Client: The target is the Ig-like domain of human immunoglobulin superfamily member 23: PTTTTDPMLEKDAAGGDFPANLVLQLMPLKTFPAAIRGVIQSELNYSVILQWVVTMDPEPVLSWTFSGVPCGMGEKLFIRRLSCEQLGTYMCIATNSKKQLVSEPVTIS

The starting minibinder is: SLRDLRRAEAIKRLISQLRERGQDAKSRRERQRIIRRLRGLLREYERKFRREKSMILRIHYDQVIAYARASIMILEQMDQ

Modelled complex:
């Protein structure tokens, strides 16, 4: 981006002070083990559970991505025995007929 | 550095704002312009990730990359 010094143009894009997406993001990803600043520190062969509880009308379909690649569906993503290939960044996308919402990312390290 | 970490956090917020603007775009041309900007950010942070030795910074750059990829995917589906 040639004008990255203008991230303050975020005010133009914000369209106002309404925190609609902030309200939905008040339900952050629930993780086991717990994440600290978006990072789960876990050991190989231990379980990791990711969950995103999102309220949308109409009811959404939830999908999970790993490194931008679909890797699961539903409210929970359960990694029974964590492997090295599963270390990385996960996100959840909630989709209905009206809009899509994206969770904050979480990284398993 | 702390400055680099704060910038990565700001870029994640920018990506979210660009995605929302793209979802609200009135024309395909405007949405494609936003996608190009997201692809620019994606390429920038892919380069930063490859060069970065700090494990903490690499994690944050990977988060930026994931956010950008998801946002591009969402916007491209709207133009399919």
């Amino acid at each position: 981006p040639t004008t990255t010094t203008d991230p303050m143009l975020e005010k133009d894009a914000a369209g106002g002070d309404f925190p609609a997406n902030l309200v939905l993001q008040l339900m952050p990803l629930k993780t086991f083990p717990a994440a600290i600043r978006g990072v789960i520190q876990s050991e190989l062969n231990y379980s990791v559970i990711l969950q995103w509880v999102v309220t949308m009308d109409p009811e959404p379909v939830l999908s999970w991505t790993f490194s931008g690649v679909p890797c699961g569906m539903g409210e929970k993503l359960f990694i029974r025995r964590l492997s090295c290939e599963q270390l990385g960044t996960y996100m959840c996308i909630a989709t209905n007929s009206k809009k899509q919402l994206v969770s904050e990312p979480v990284t398993i390290s | 550095s702390l400055r680099d970490l704060r910038r990565a956090e700001a870029i994640k917020r920018l990506i979210s704002q660009l995605r929302e603007r793209g979802q609200d775009a009135k024309s395909r041309r405007e949405r494609q312009r936003i996608i190009r900007r997201l692809r620019g950010l994606l390429r920038e942070y892919e380069r930063k990730f490859r060069r970065e030795k700090s494990m903490i910074l690499r994690i944050h750059y990977d988060q930026v990359i994931a956010y950008a990829r998801a946002s591009i995917m969402i916007l491209e589906q709207m133009d399919q």

Consultant: All structures and outcomes here are computed predictions, with no experimental confirmation.

Client: What does p.Ala70Val do in the binder?

Consultant: Predicted binding is greatly improved, and this variant becomes the template. On binder helix 3, Ala70 rests against target Met91, whereas valine reaches target Thr65, Ile93 and Val102. Its two extra methyl groups probably fill space on this largely hydrophobic strand surface.

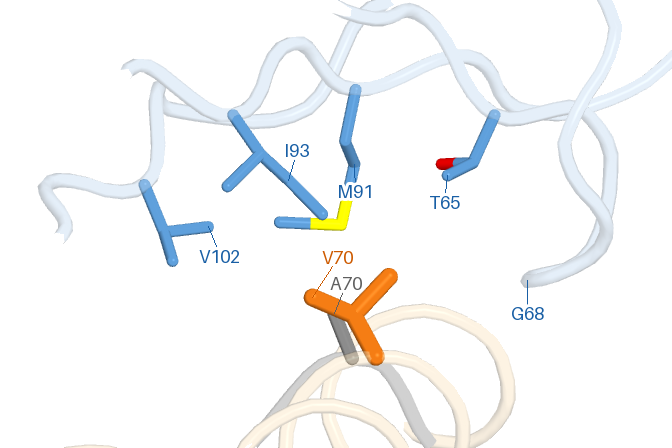
The p.Ala70Val site, with the old side chain gray, the new one orange, and target residues including Thr65, Met91, Ile93 and Val102 blue. Here and below, any dashes link polar atoms that lie close in one sampled model; the text counts only contacts that most of the models share.

Client: With Val70 in place, what about p.Ile74Glu, one turn along?

Consultant: The predicted effect is strongly negative. Isoleucine touches target Ile93 and Gln100; glutamate keeps only Gln100. The binder shifts, losing contacts with target Pro70 and Pro105 while gaining one with Val102. A charge seems ill suited to this nonpolar patch.

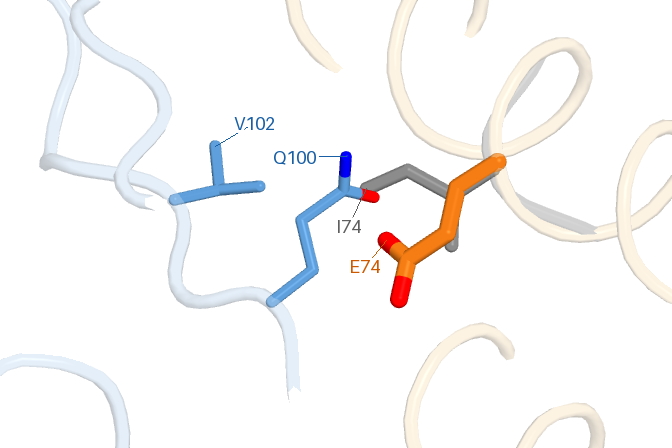
The p.Ile74Glu site near target Gln100 and Val102, with the old binder overlaid on the new pose.

Client: And p.Ile74Trp?

Consultant: Predicted binding is sharply reduced. Tryptophan keeps target Gln100 but trades Ile93 for Thr95 and Lys99. The binder moves, and despite gains elsewhere, its Asp62, Ala66 and Arg69 lose contacts. The ring may be too bulky for the original seating.

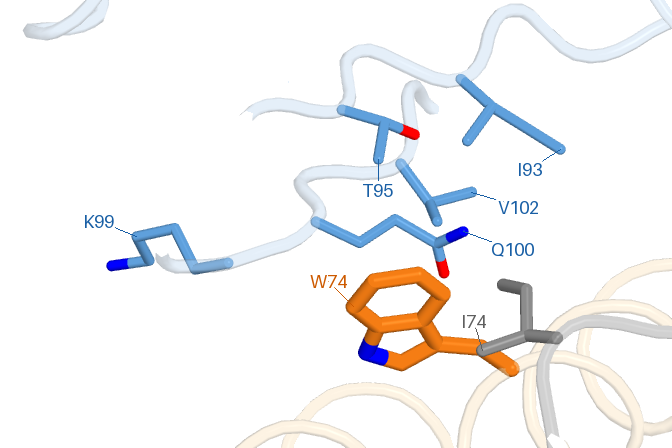
The p.Ile74Trp substitution beside target Ile93, Thr95, Lys99 and Gln100.

Client: How does p.Gln23Val fare, on binder helix 1?

Consultant: It is predicted to be harmless, and the template stays. Glutamine only grazes target Gln100 here, and valine makes no lasting contact, so there is apparently little to lose.

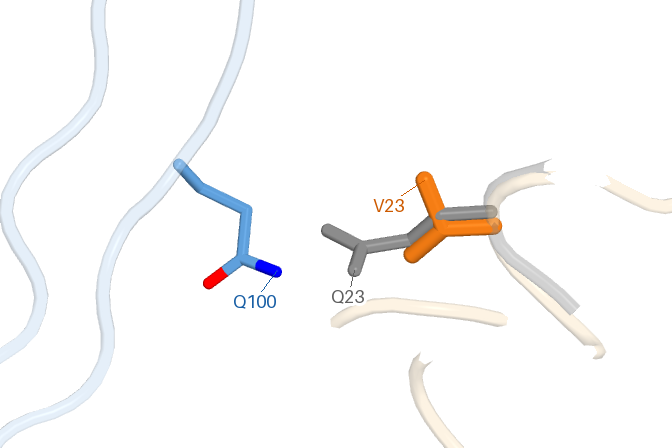
The p.Gln23Val substitution with target Gln100.

Client: Back on helix 3, what about p.Tyr67Arg?

Consultant: It is predicted to diminish binding. Tyrosine lies against target Met91 and Pro105. Arginine retains Met91 and forms a salt bridge with target Glu104, but leaves Pro105. The charge pair presumably fails to repay the lost nonpolar packing.

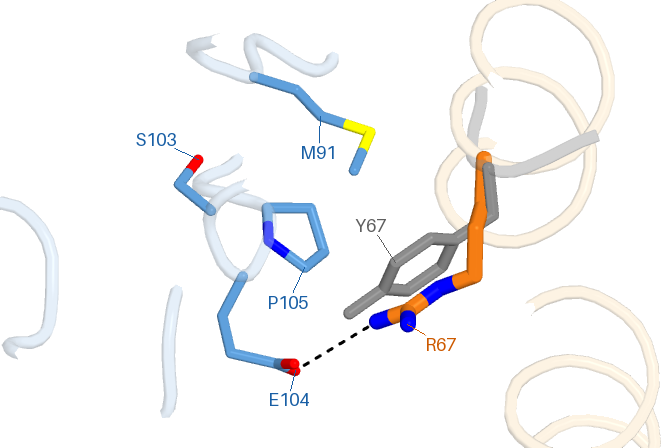
The p.Tyr67Arg site with target Met91, Glu104 and Pro105.

Client: What happens with p.Ile59Leu + p.Met73Leu, both on helix 3?

Consultant: Predicted binding is reduced. Binder Leu59 meets target Val39 and Thr107 just as isoleucine does, while binder Leu73 gives up methionine's contact with target Pro70 and only brushes Gly68. That loss could matter, but the two effects cannot be separated.

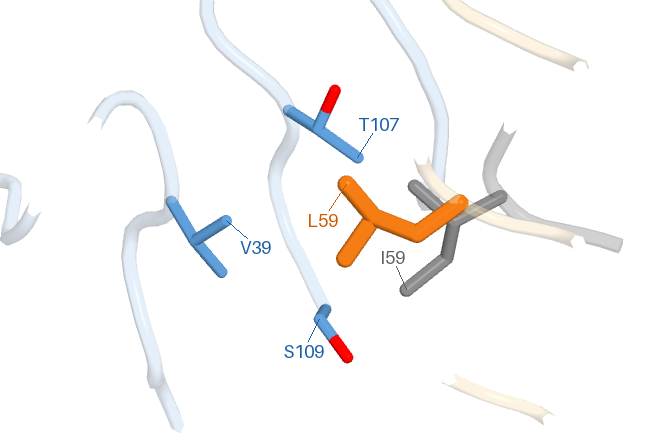
The p.Ile59Leu substitution beside target Val39, Thr107 and Ser109.

Client: And p.Asp62His, on the same helix?

Consultant: This is predicted to be very harmful. Aspartate hydrogen-bonds to both the backbone and side chain of target Thr89. Histidine bonds to target Ser67 and Thr89 and leans on Gly88 and Thr89, but lacks the backbone bond. Its ring may fit poorly despite the added contacts.

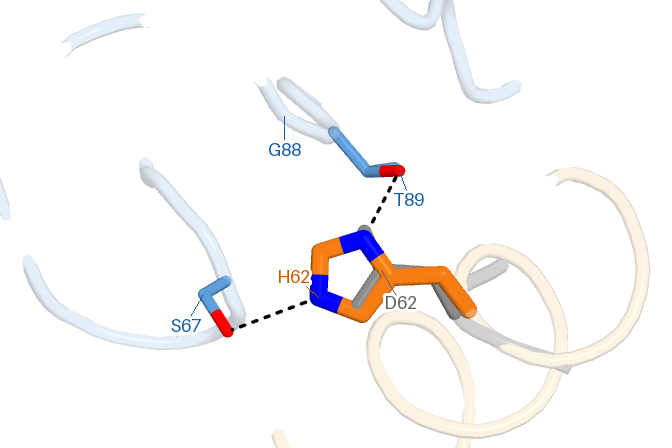
The p.Asp62His site with target Ser67, Gly88 and Thr89.

Client: Next door, what does p.Gln63Ser do?

Consultant: Predicted binding falls steeply. Glutamine sits against target Pro105 and hydrogen-bonds to Thr107, while serine merely skims target Thr89 and Pro105. Although polar, serine is probably too short to make that bond.

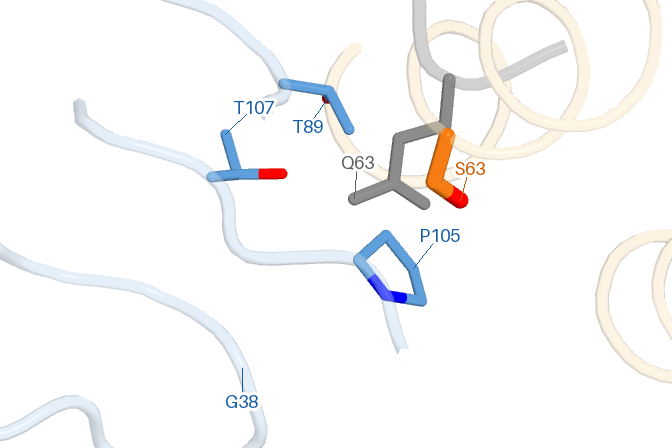
The p.Gln63Ser substitution near target Thr89, Pro105 and Thr107.

Client: What about p.Ser16Ala on helix 1?

Consultant: The predicted effect is negative. Neither side chain touches the target consistently, so the contacts do not explain it.

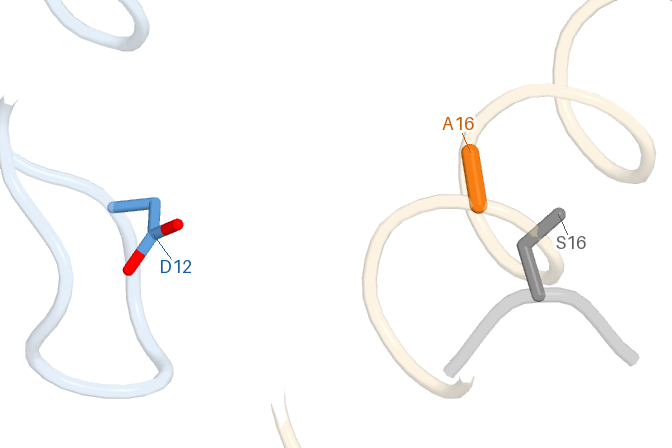
The p.Ser16Ala site with target Asp12.

Client: And p.Gln23Tyr?

Consultant: It is predicted to diminish binding greatly. Glutamine's faint contact with target Gln100 gives way to faint contacts with Lys98, Lys99 and Gln100. These hardly account for so large a drop.

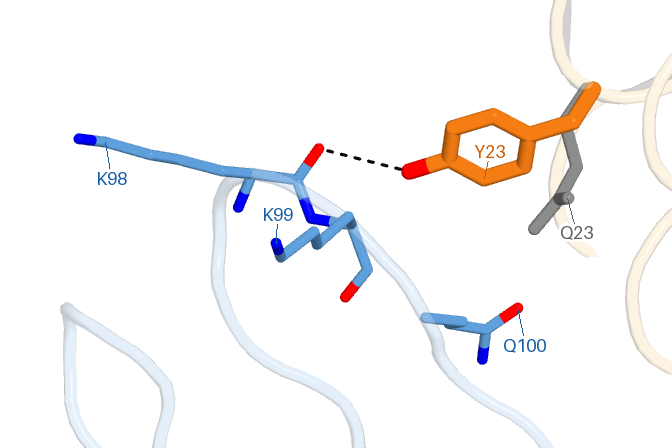
The p.Gln23Tyr substitution beside target Lys98, Lys99 and Gln100.

Client: How does p.Ile74Val compare with the template?

Consultant: Predicted binding is essentially unchanged, so the template keeps isoleucine. Valine preserves the contacts with target Ile93 and Gln100, and binder Val70 gains one with target Met91. A smaller branched hydrophobic side chain seems sufficient.

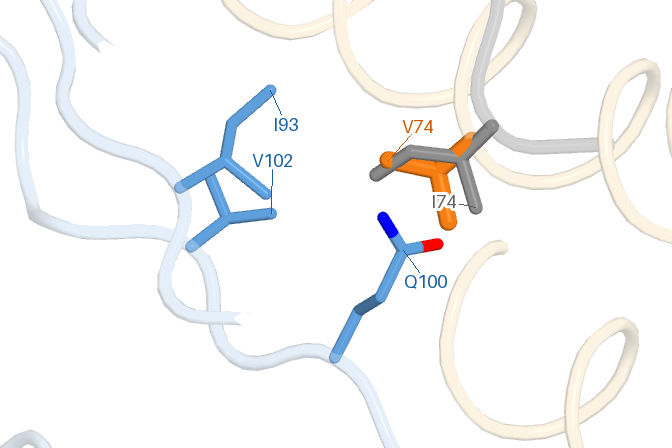
The p.Ile74Val site with target Ile93, Gln100 and Val102.

Client: And p.Ile74Ser?

Consultant: That is predicted to be harmful. Serine hydrogen-bonds to target Gln100 but loses isoleucine's packing on Ile93. Glutamate and tryptophan lose that contact too, which suggests it matters here.

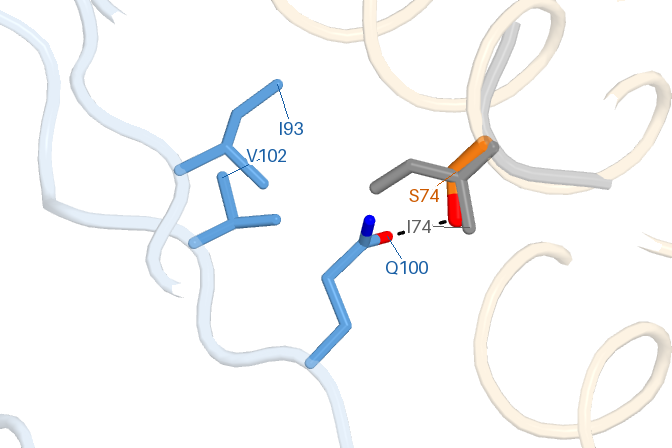
The p.Ile74Ser substitution near target Ile93, Gln100 and Val102.

Client: What does p.Arg19Leu do on helix 1?

Consultant: It is predicted to boost binding, and it joins Val70 in the template. Both side chains lie against target Val102, but leucine probably suits that nonpolar partner better. Binder Gln23 and Gln63 also gain hydrogen bonds to the backbone of target Gln100 and Gly38, respectively.

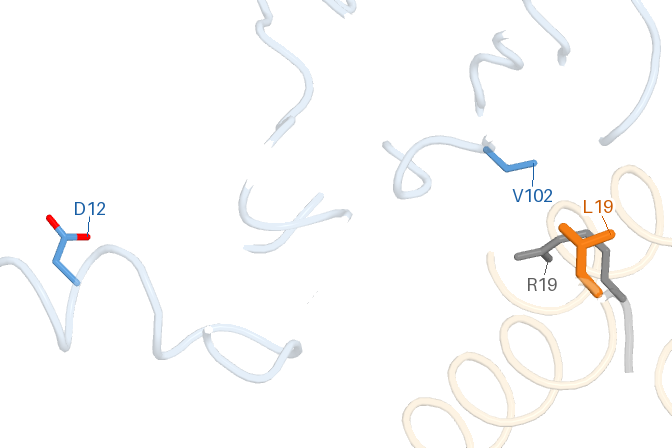
The p.Arg19Leu site with target Asp12 and Val102.

Client: On that template, what about p.Tyr67Met + p.Ile74Val?

Consultant: Predicted binding is improved, and both substitutions are carried forward. In the Leu19 template, tyrosine touches only target Met91; flexible, nonpolar methionine reaches Pro105 as well. Valine maintains isoleucine's contacts with target Ile93 and Gln100. Its neutral result alone points toward methionine as the cause, but that comes from a different template, so the credit remains uncertain.

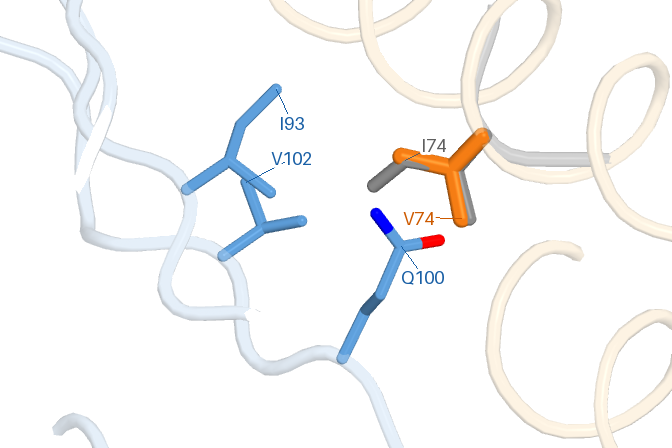
The p.Ile74Val site near target Ile93 and Gln100, with the old binder overlaid on the new pose.

Client: How about p.Gln77His, near the end of helix 3?

Consultant: The predicted effect is neutral, and the template stands. Glutamine scarcely reaches target Gln100, and histidine has no stable target partner. Binder Met73 also loses its contact with target Pro70, at no evident cost.

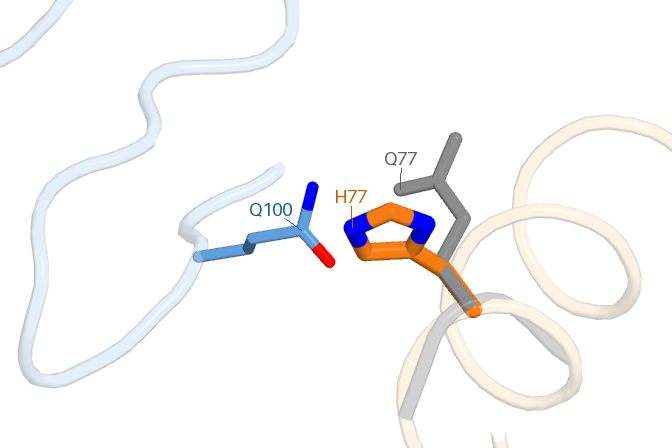
The p.Gln77His substitution with target Gln100.

Client: What comes of p.Gln23Asn + p.Val74Gln?

Consultant: Together they are predicted to diminish binding. The shorter binder Asn23 loses the hydrogen bond to the backbone of target Gln100. Binder Gln74 still touches target Ile93 and Gln100, but brings a polar amide near a hydrophobic side chain. Either substitution could be responsible.

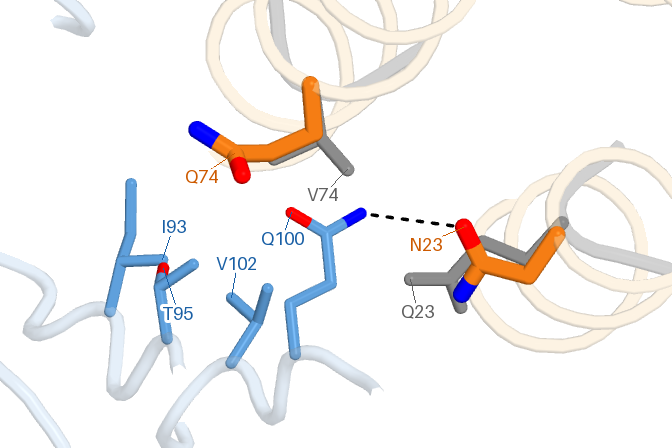
The p.Gln23Asn + p.Val74Gln pair with target Ile93, Thr95, Gln100 and Val102.

Client: And p.Glu20Arg + p.Val70Phe?

Consultant: Predicted binding is severely reduced. In the template, Glu20 on helix 1 touches target Ala20, and binder Val70 nestles among target Thr65, Met91, Ile93 and Val102. The variant cannot be placed reliably, so its contacts are unknown. Phenylalanine may overfill the site, though the charge reversal could also contribute.

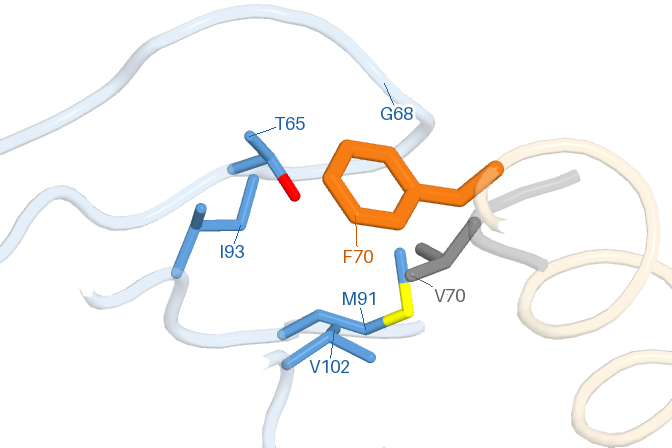
The p.Val70Phe site with target Thr65, Met91, Ile93 and Val102.

Client: What does p.Ser16Val do?

Consultant: It leaves predicted binding about the same and is not adopted. Serine now grazes target Asn21, whereas valine grazes Phe18; the binder shifts and its Met73 leaves target Pro70. Such light contacts do not explain why valine is tolerated while alanine, on an earlier template, is not.

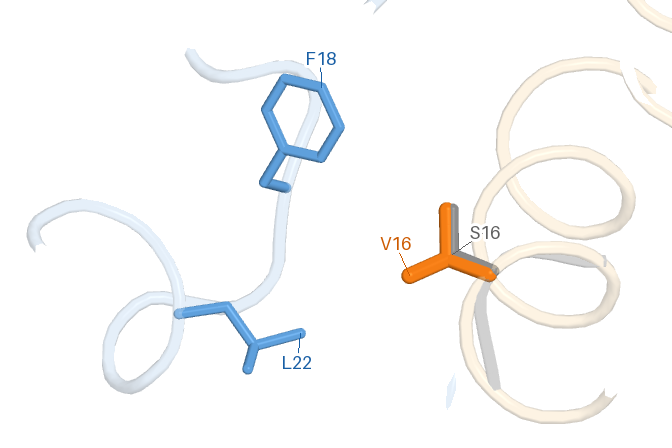
The p.Ser16Val site near target Phe18 and Leu22, with the old binder overlaid on the new pose.

Client: And p.Asp62Ser + p.Met73Asn?

Consultant: The pair is predicted to be harmless, and the template stays. Serine keeps aspartate's bond to the side chain of target Thr89, but not the one to its backbone. Asparagine exchanges methionine's packing on target Pro70 for a bond to the Gly68 backbone, and binder Val74 loses target Ile93. Gains and losses may offset each other.

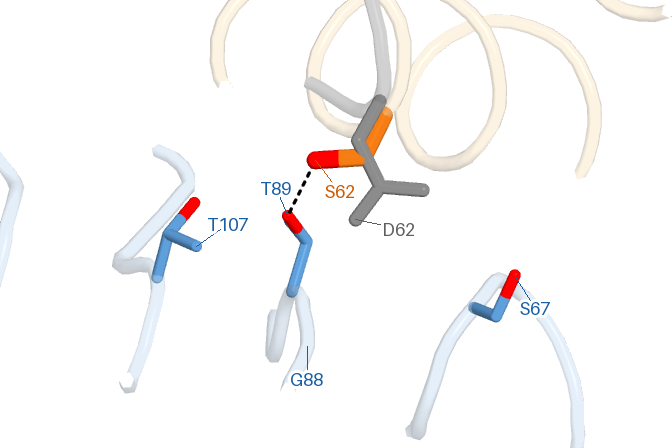
The p.Asp62Ser substitution beside target Ser67, Gly88, Thr89 and Thr107.

Client: Which design is best overall?

Consultant: The one with p.Arg19Leu + p.Tyr67Met + p.Ala70Val + p.Ile74Val. Its interface is confidently modelled, and predicted binding is greatly improved over the start. Its sequence is: SLRDLRRAEAIKRLISQLLERGQDAKSRRERQRIIRRLRGLLREYERKFRREKSMILRIHYDQVIAMARVSIMVLEQMDQ

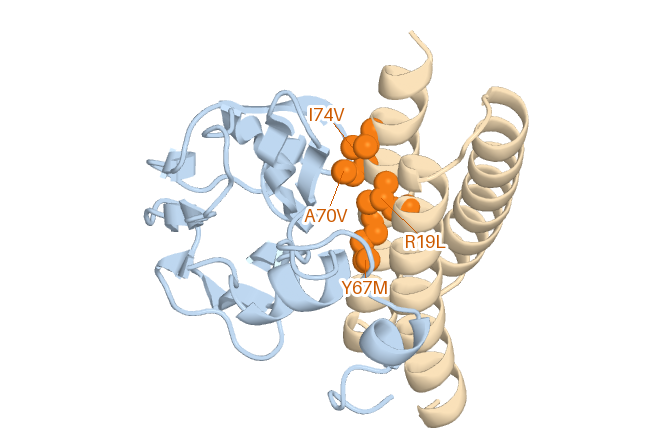
The whole final complex, with the target pale blue, the binder pale orange, and side chains that differ from the start as orange spheres.

Client: So what does this target want from a binder?

Consultant: The predictions favor moderately sized nonpolar side chains over target Met91, Ile93, Val102 and Pro105. On the binder, that means valine at 70 above all, leucine at 19, valine or isoleucine at 74, and methionine at 67, seen only alongside Val74.

Beside that patch, they favor hydrogen-bonding side chains of suitable length: binder Gln63 reaching target Thr107, and a small polar residue at binder position 62 facing target Thr89. Binder Glu20, Gln23, Ile59, Ala66, Arg69 and Met73 complete the interface, though none is shown to be individually essential.

On the binder, the predictions argue against large rings at 23, 62, 74 and possibly 70, glutamate or serine at 74, arginine at 67, serine at 63 and, for unclear reasons, alanine at 16. They favor preserving snug hydrophobic packing on the central patch over trading it for a salt bridge or hydrogen bond.